Client: This site on a Prevotellaceae D-Ala-D-Ala carboxypeptidase family metallohydrolase mixes exposed hydrophobic side chains with charged ones. How does a minibinder cover the first without stranding the second?

The target: MKNNFMNKNNRETFKVEWNDPKNAGLDLDQGIDYDERLAPHFTLREMCYSQTCVRLGIINRMNQPEVIIARLRTLCQKVLEPLRQACGKVVVVSGYRSDCVNYVVGGVTNSQHRLGEAADLYTPTKERAREYFDFIRNNLEFDQLLLERNTKTGHFWVHVSYTERRPNRQMVKTLTSNL

The starting binder: MPEESAEDAERRARRQALSELMDSLIEEYRRERASGEESEEGGMTEEELKRTLSDLKQARDRLYAASERR

Folding the sequences together gives this model.
């Protein structure tokens, strides 16, 4: 059961929550249950959260929610949950991106974030980023795995993707961006 | 001249940022189509352009609607 009736019943309280920061950028009128757990430690809400949407008032709209949610669920179950169990808390800073969000953040046109297949992970130190990167590389199936540094913020992050559209590439790369 | 509140200044700046993103998007799309080769190598489709412009415009329109309630 996919929570259609629960979503309908819960919409009666949404007028108070439209301005709630946790709902910023989410499409609350499509009957999507953003509290759905895609894996034991990951919700749909956090996989669709976008700071860009909060900053600019954009809605991170899914044009094919069932397909995108299924891909996010697979990503959470195949990659993020195993990583969480092995390495501790995982915070997703960017999961699904609509076409608009992807454009605004300067993402590549064919980004797997647009498909619900990718996540960028918060890593407060280089050591934490390398720990995630090494665990994923050595233990998990993935399509693309990047270790990146943002020179404007000084932050490292890990980008990981998983796909069922073709065999996963196990592609690994280390990048420095915005130099 | 009447002074603008901090909240009104933020809404104006946000509206301008959204307008600039829309203008940049249209210019980039037109440039890609004029070149031909870059559009074939992964440029934005017309459908993606329309969806992106619609989302940007809706965000900007909400800021105008909020301003009118004053």
């Amino acid at each position: 059961m996919k929570n259609n009736f629960m979503n309908k019943n819960n919409r009666e309280t949404f007028k108070v929550e439209w301005n709630d920061p946790k709902n910023a950028g989410l499409d609350l009128d499509q009957g999507i249950d953003y509290d759905e757990r895609l894996a034991p430690h990951f919700t749909l809400r956090e996989m669709c959260y976008s700071q860009t949407c909060v900053r600019l008032g954009i809605i991170n709209r899914m044009n094919q929610p069932e397909v995108i949610i299924a891909r996010l669920r697979t990503l959470c179950q195949k990659v993020l949950e195993p990583l969480r169990q092995a390495c501790g808390k995982v915070v997703v800073v960017s999961g699904y991106r609509s076409d608009c969000v992807n454009y605004v953040v300067g993402g590549v046109t064919n980004s797997q974030h647009r498909l619900g297949e990718a996540a960028d992970l918060y890593t407060p130190t280089k050591e934490r980023a390398r720990e995630y990167f090494d665990f994923i590389r050595n233990n998990l199936e993935f399509d693309q795995l990047l270790l990146e540094r943002n020179t404007k913020t000084g932050h490292f992050w890990v980008h990981v993707s998983y796909t069922e559209r073709r065999p996963n590439r196990q592609m690994v790369k280390t990048l420095t961006s915005n130099l | 001249m009447p002074e603008e509140s901090a909240e009104d200044a933020e809404r104006r700046a946000r509206r301008q940022a959204l307008s600039e993103l829309m203008d940049s998007l249209i210019e980039e799309y037109r440039r890609e189509r004029a070149s031909g080769e870059e559009s074939e190598e992964g440029g934005m489709t017309e459908e993606e352009l329309k969806r992106t412009l619609s989302d940007l415009k809706q965000a900007r329109d909400r800021l105008y609607a909020a301003s009118e309630r004053r």

Consultant: Every structure and outcome here is computed, not measured. The binder, our first reference, uses two helices. The first lies against target Ile58, Tyr103 and Val104, while the second covers target Cys100 and forms salt bridges around it.

Client: Is R14F with E28N likely to strengthen binding?

Consultant: No, it is predicted to weaken it greatly. On the first helix, binder Arg14 hydrogen-bonds to the backbone of target Arg55, and binder Glu28 grazes target Tyr103. The variant has no reliable placement, so its contacts cannot show which mutation matters.

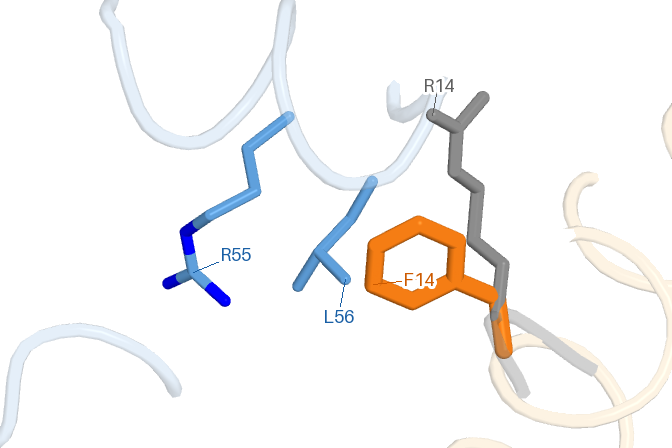
R14F on the reference pose near target Arg55 and Leu56, with the old side chain gray, the new one orange and target residues blue. The close-ups each come from a single predicted structure, whose polar contacts are dashed; the text goes by what most predictions agree on, which may be fewer bonds.

Client: What is the net effect of L25W, E48W, T52I and A59V?

Consultant: A large predicted loss. In the reference, binder Leu25 and Thr52 rest against target Tyr103, binder Ala59 meets target Ile58, and binder Glu48 pairs with target Arg114. All four replacements are bulkier and may crowd the interface, but no dependable pose emerges to confirm that.

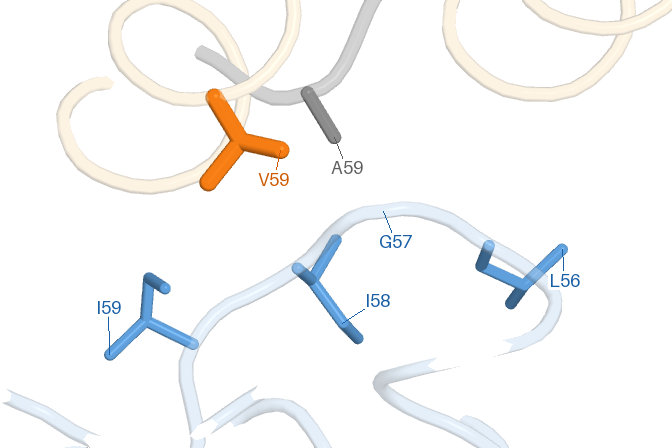
A59V beside target Leu56, Gly57, Ile58 and Ile59.

Client: If the reference acquires S24N, E48K, R51L and D55N, which way does binding move?

Consultant: Sharply downward, in the prediction. Binder positions 48, 51 and 55 lose their salt bridges to target Arg114, Asp99 and Arg61 respectively, and the new Lys48 puts a positive charge near that same Arg114. Binder Gln58 also loses its hydrogen bond to target Arg61. Dismantling so much polar pairing together is the likely cost.

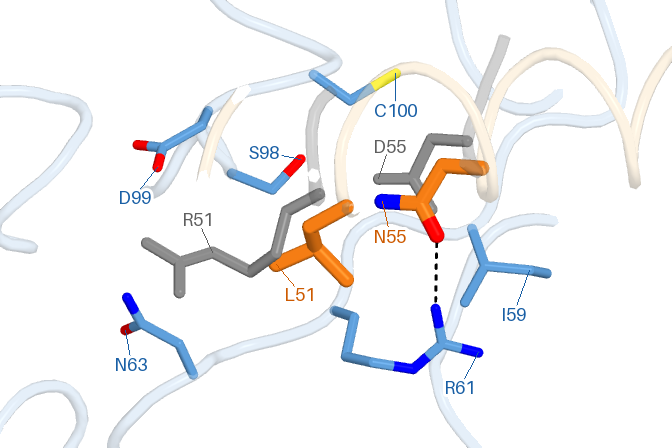
D55N and R51L with target Arg61, Asp99 and Cys100.

Client: Can I order L18E with S24P without worrying about losing binding?

Consultant: No, expect a steep drop. Binder Leu18 covers target Ile58, a hydrophobic partner poorly suited to glutamate. Binder Ser24 only brushes target Tyr103, but proline could distort the first helix. Both explanations are inferences, since the variant cannot be placed with confidence.

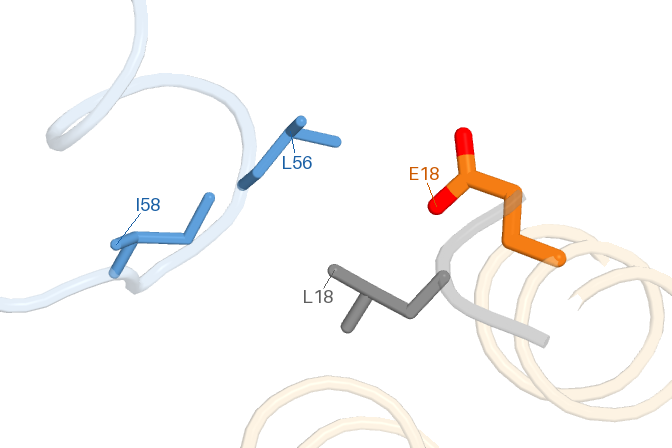
L18E on the reference pose near target Leu56 and Ile58.

Client: Will the target be bound less tightly after L18K, L21W, E28F and D55F?

Consultant: Yes, far less tightly, as modelled, and with no settled pose. Binder Leu18 and Leu21 normally cover target Ile58, Tyr103 and Val104, where added charge or bulk may fit badly. Phenylalanine also cannot replace binder Asp55 in its salt bridge to target Arg61.

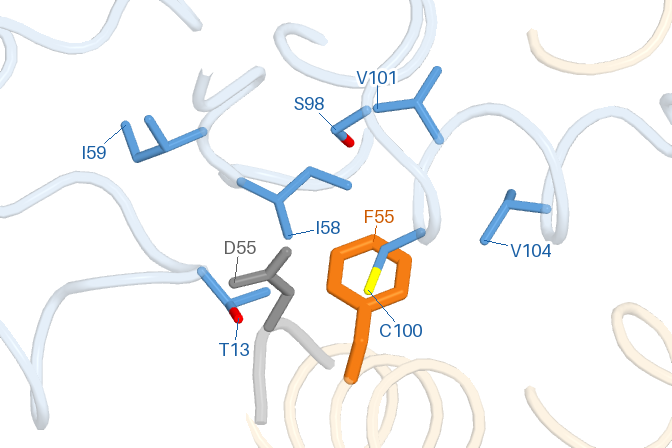
D55F with target Ile58, Ile59, Ser98 and Cys100.

Client: Is D55I with R62H likely to improve binding?

Consultant: No, predicted binding is much weaker. Binder Asp55 pairs with target Arg61, and binder Arg62 hydrogen-bonds to the backbone of target Gly57. Isoleucine lacks the charge and histidine has less reach, so both links may fail, though the variant's placement is uncertain.

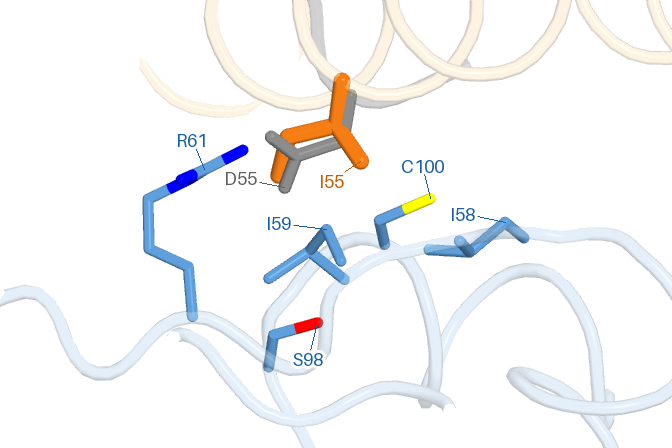
D55I on the reference pose near target Arg61, Ser98 and Cys100.

Client: What is the net effect of E28R with T52I?

Consultant: A predicted gain, and this variant becomes the reference. Where binder Glu28 only skims target Tyr103, Arg28 hydrogen-bonds to Thr109 in a target loop. Binder Ile52 keeps threonine's contacts with target Cys100 and Tyr103 and adds packing against target Asp99. Longer reach and fuller packing may both help, but their shares cannot be separated. Evidently T52I can be accommodated, despite its presence in an earlier losing combination.

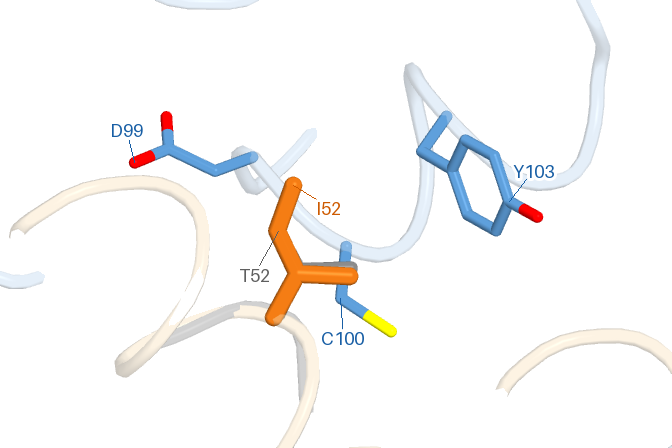
T52I with target Asp99, Cys100 and Tyr103.

Client: Suppose this reference acquires A17E, L21I, E48N and I52L. Where does binding go?

Consultant: Far downward, by prediction. Binder Glu17 gains a salt bridge to target Arg55, but binder Asn48 has no steady partner and binder Leu52 misses target Tyr103. The pose shifts, separating binder Leu18 from target Ile58 and binder Arg28 from target Thr109. The new charge pair apparently cannot repay those losses.

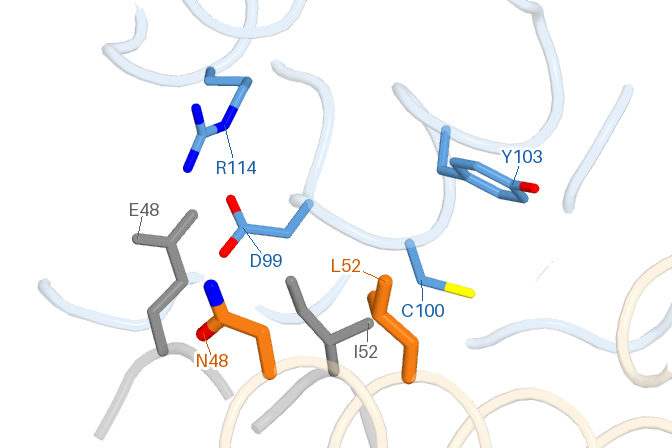
I52L and E48N with target Asp99, Cys100, Tyr103 and Arg114.

Client: Can I order E48S with A66E without losing binding?

Consultant: Yes, binding is expected to hold steady, and the reference stays. Binder Glu48 attracts target Arg114 but sits near the negative target Asp99. Serine gives up both the attraction and the repulsion, which may cancel. Binder position 66 makes no lasting contact either way.

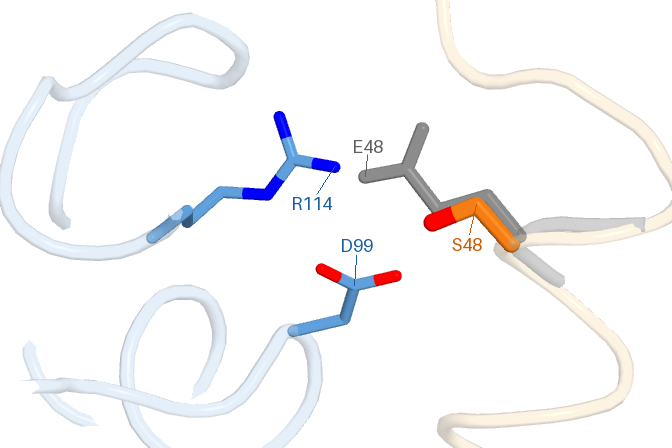
E48S with target Asp99 and Arg114.

Client: Will the target be held less tightly after A13R and R14L?

Consultant: No, about equally tightly in the model, so neither is kept. Binder position 14 trades its hydrogen bond to the backbone of target Arg55 for packing against target Phe5 and Phe14. Binder Ala17 also meets target Phe5, but binder Leu18 leaves target Ile58, and binder Arg13 finds no partner. The exchanges seem to balance.

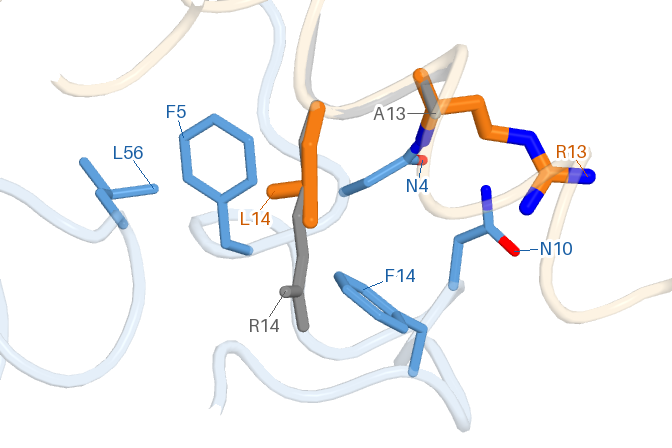
R14L and A13R, with the reference laid onto the new pose, near target Phe5, Phe14 and Leu56.

Client: Is M44L with A66E likely to strengthen binding?

Consultant: No, the prediction is neutral, and the reference is unchanged. Binder position 44 lies in the connecting loop and 66 near the second helix's end. Neither holds a target contact before or after, which probably explains the indifference.

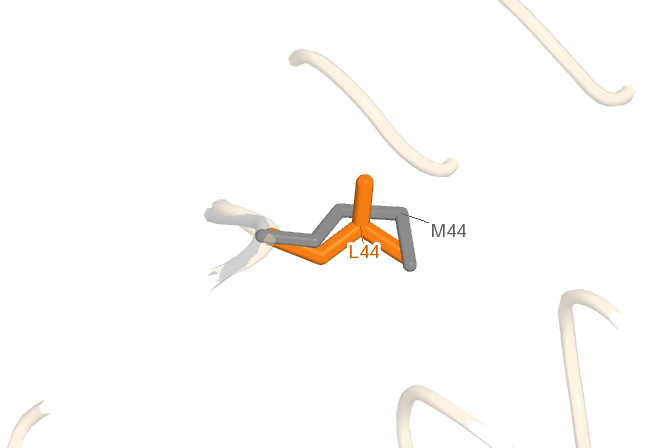
M44L, with no target residue close enough to draw.

Client: What do L21I, L25A, R51Q and L56V do overall?

Consultant: They have no net predicted effect and are not carried forward. Binder Ile21 and Ala25 still lie against target Tyr103. Binder Gln51 touches target Asp99 without arginine's salt bridge, but also escapes repulsion from target Arg114. The shorter binder Val56 loses most of leucine's packing, while binder Ser24 and Met44 gain contacts with target Tyr103, perhaps compensating.

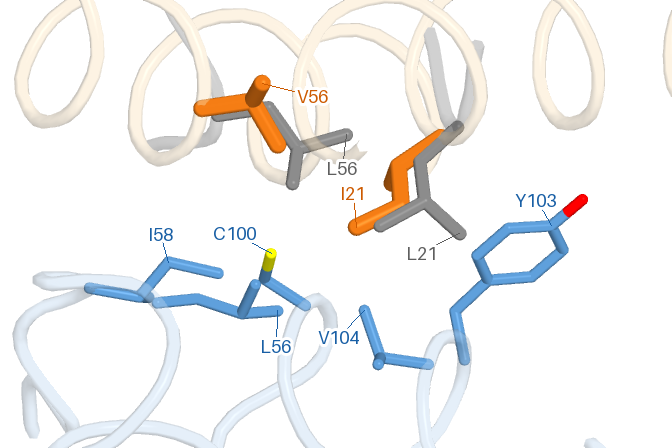
Binder mutations L21I and L56V with target Cys100, Tyr103 and Val104.

Client: Which direction would binding move with L21A, S24L, R28P and R51T?

Consultant: Steeply downward, according to the prediction. Alanine offers less than binder Leu21 for covering target Tyr103 and Val104. Proline cannot reproduce binder Arg28's hydrogen bond to target Thr109 and may bend the helix, while binder Thr51 cannot form a salt bridge with target Asp99. Without a trustworthy pose, these remain possibilities.

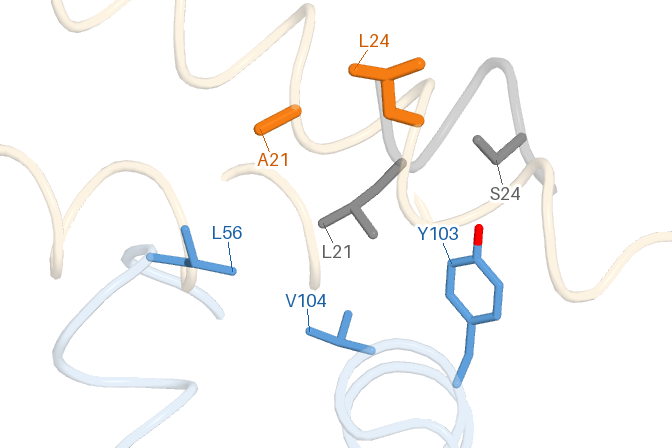
L21A and S24L on the reference pose near target Leu56, Tyr103 and Val104.

Client: Can I order R11Y, R14I, E48S and A65E without risking binding?

Consultant: Yes, binding is predicted to improve, and this becomes the reference. Binder Arg11 has no steady partner, whereas Tyr11 lies against target Phe14 and Val16 and hydrogen-bonds to the backbone of target Glu17. Binder Ile14 exchanges arginine's hydrogen bond for packing against target Phe14 and Leu56. Binder Ser48 now hydrogen-bonds to target Asp99, while binder Glu65 stays unengaged.

The pose shifts, bringing binder Glu7 and Glu10 onto target Phe14 and binder Leu63 onto target Val16. Covering this hydrophobic stretch of loop plausibly drives the gain, although no single mutation can be credited.

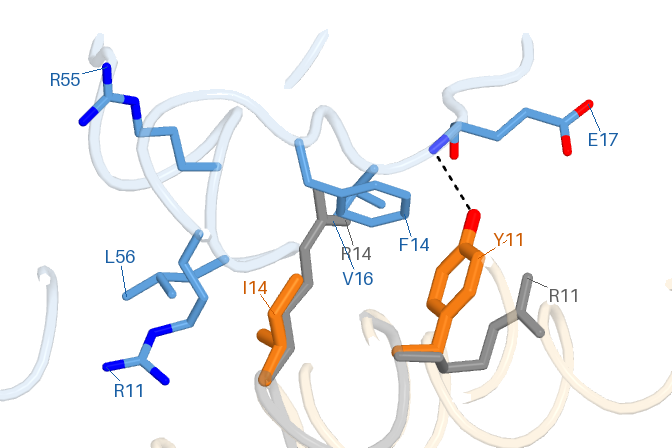
R14I and R11Y, with the previous reference laid onto the new pose, near target Phe14, Val16, Glu17 and Leu56.

Client: Will the target be bound less tightly after R28L and R51G?

Consultant: Yes, predicted binding falls greatly. The binder loses its hydrogen bond to target Thr109 and its salt bridge to target Asp99, and the pose moves. The variant containing R51Q tolerates losing that bridge, so the missing hydrogen bond, or glycine loosening the second helix, may matter more.

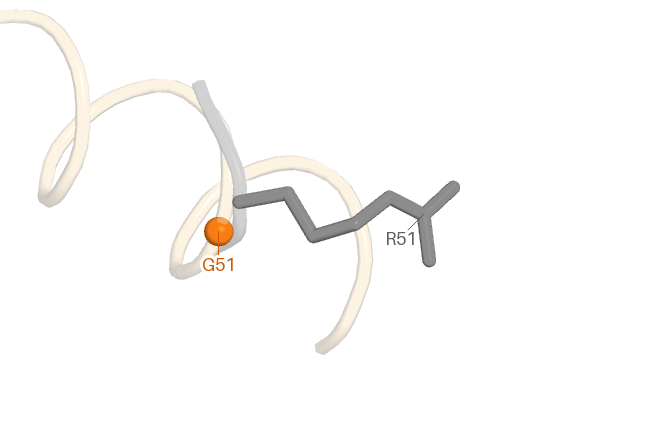
R51G, with the reference laid onto the new pose and no target residue close enough to draw.

Client: Which design comes out best?

Consultant: The one combining E28R and T52I with R11Y, R14I, E48S and A65E. It is predicted to bind better than the start, with a confidently modelled interface.

Its sequence: MPEESAEDAEYRAIRQALSELMDSLIERYRRERASGEESEEGGMTEESLKRILSDLKQARDRLYEASERR

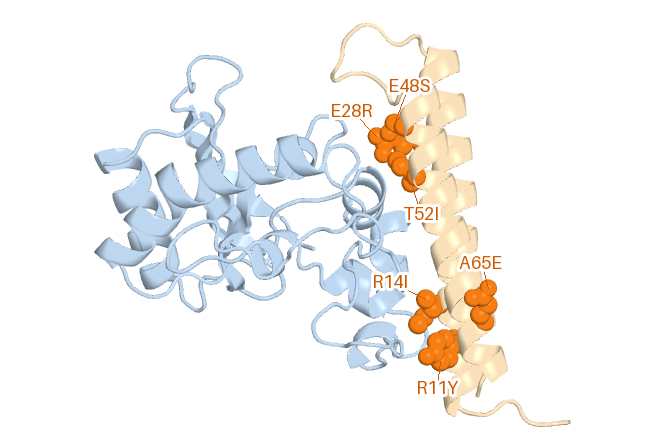
The final complex, with the target pale blue, the binder pale orange and side chains that differ from the start as orange spheres.

Client: So what does this target want from a binder?

Consultant: The predictions favor a hydrophobic center: binder Leu18 and Ala59 against target Ile58, and binder Leu21, Leu25, Ile52 and Leu56 over the target helix bearing Cys100, Tyr103 and Val104. They also favor extending that surface toward target Phe14 and Val16, here with an aromatic residue at binder position 11 and a branched aliphatic one at 14.

Around this, they favor matched polar partners: binder Arg28 for target Thr109, binder Asp55 and Gln58 for target Arg61, and binder Arg62 for the backbone of target Gly57. Binder position 48 accepts serine, 51 can accept glutamine, and 44 and 66 appear permissive.

They disfavor replacing binder Asp55, putting a charge at binder position 18, adding tryptophans at the interface, and placing proline or glycine in the contacting helices. Each warning comes from mutations made in combination, so the individual causes remain inferred.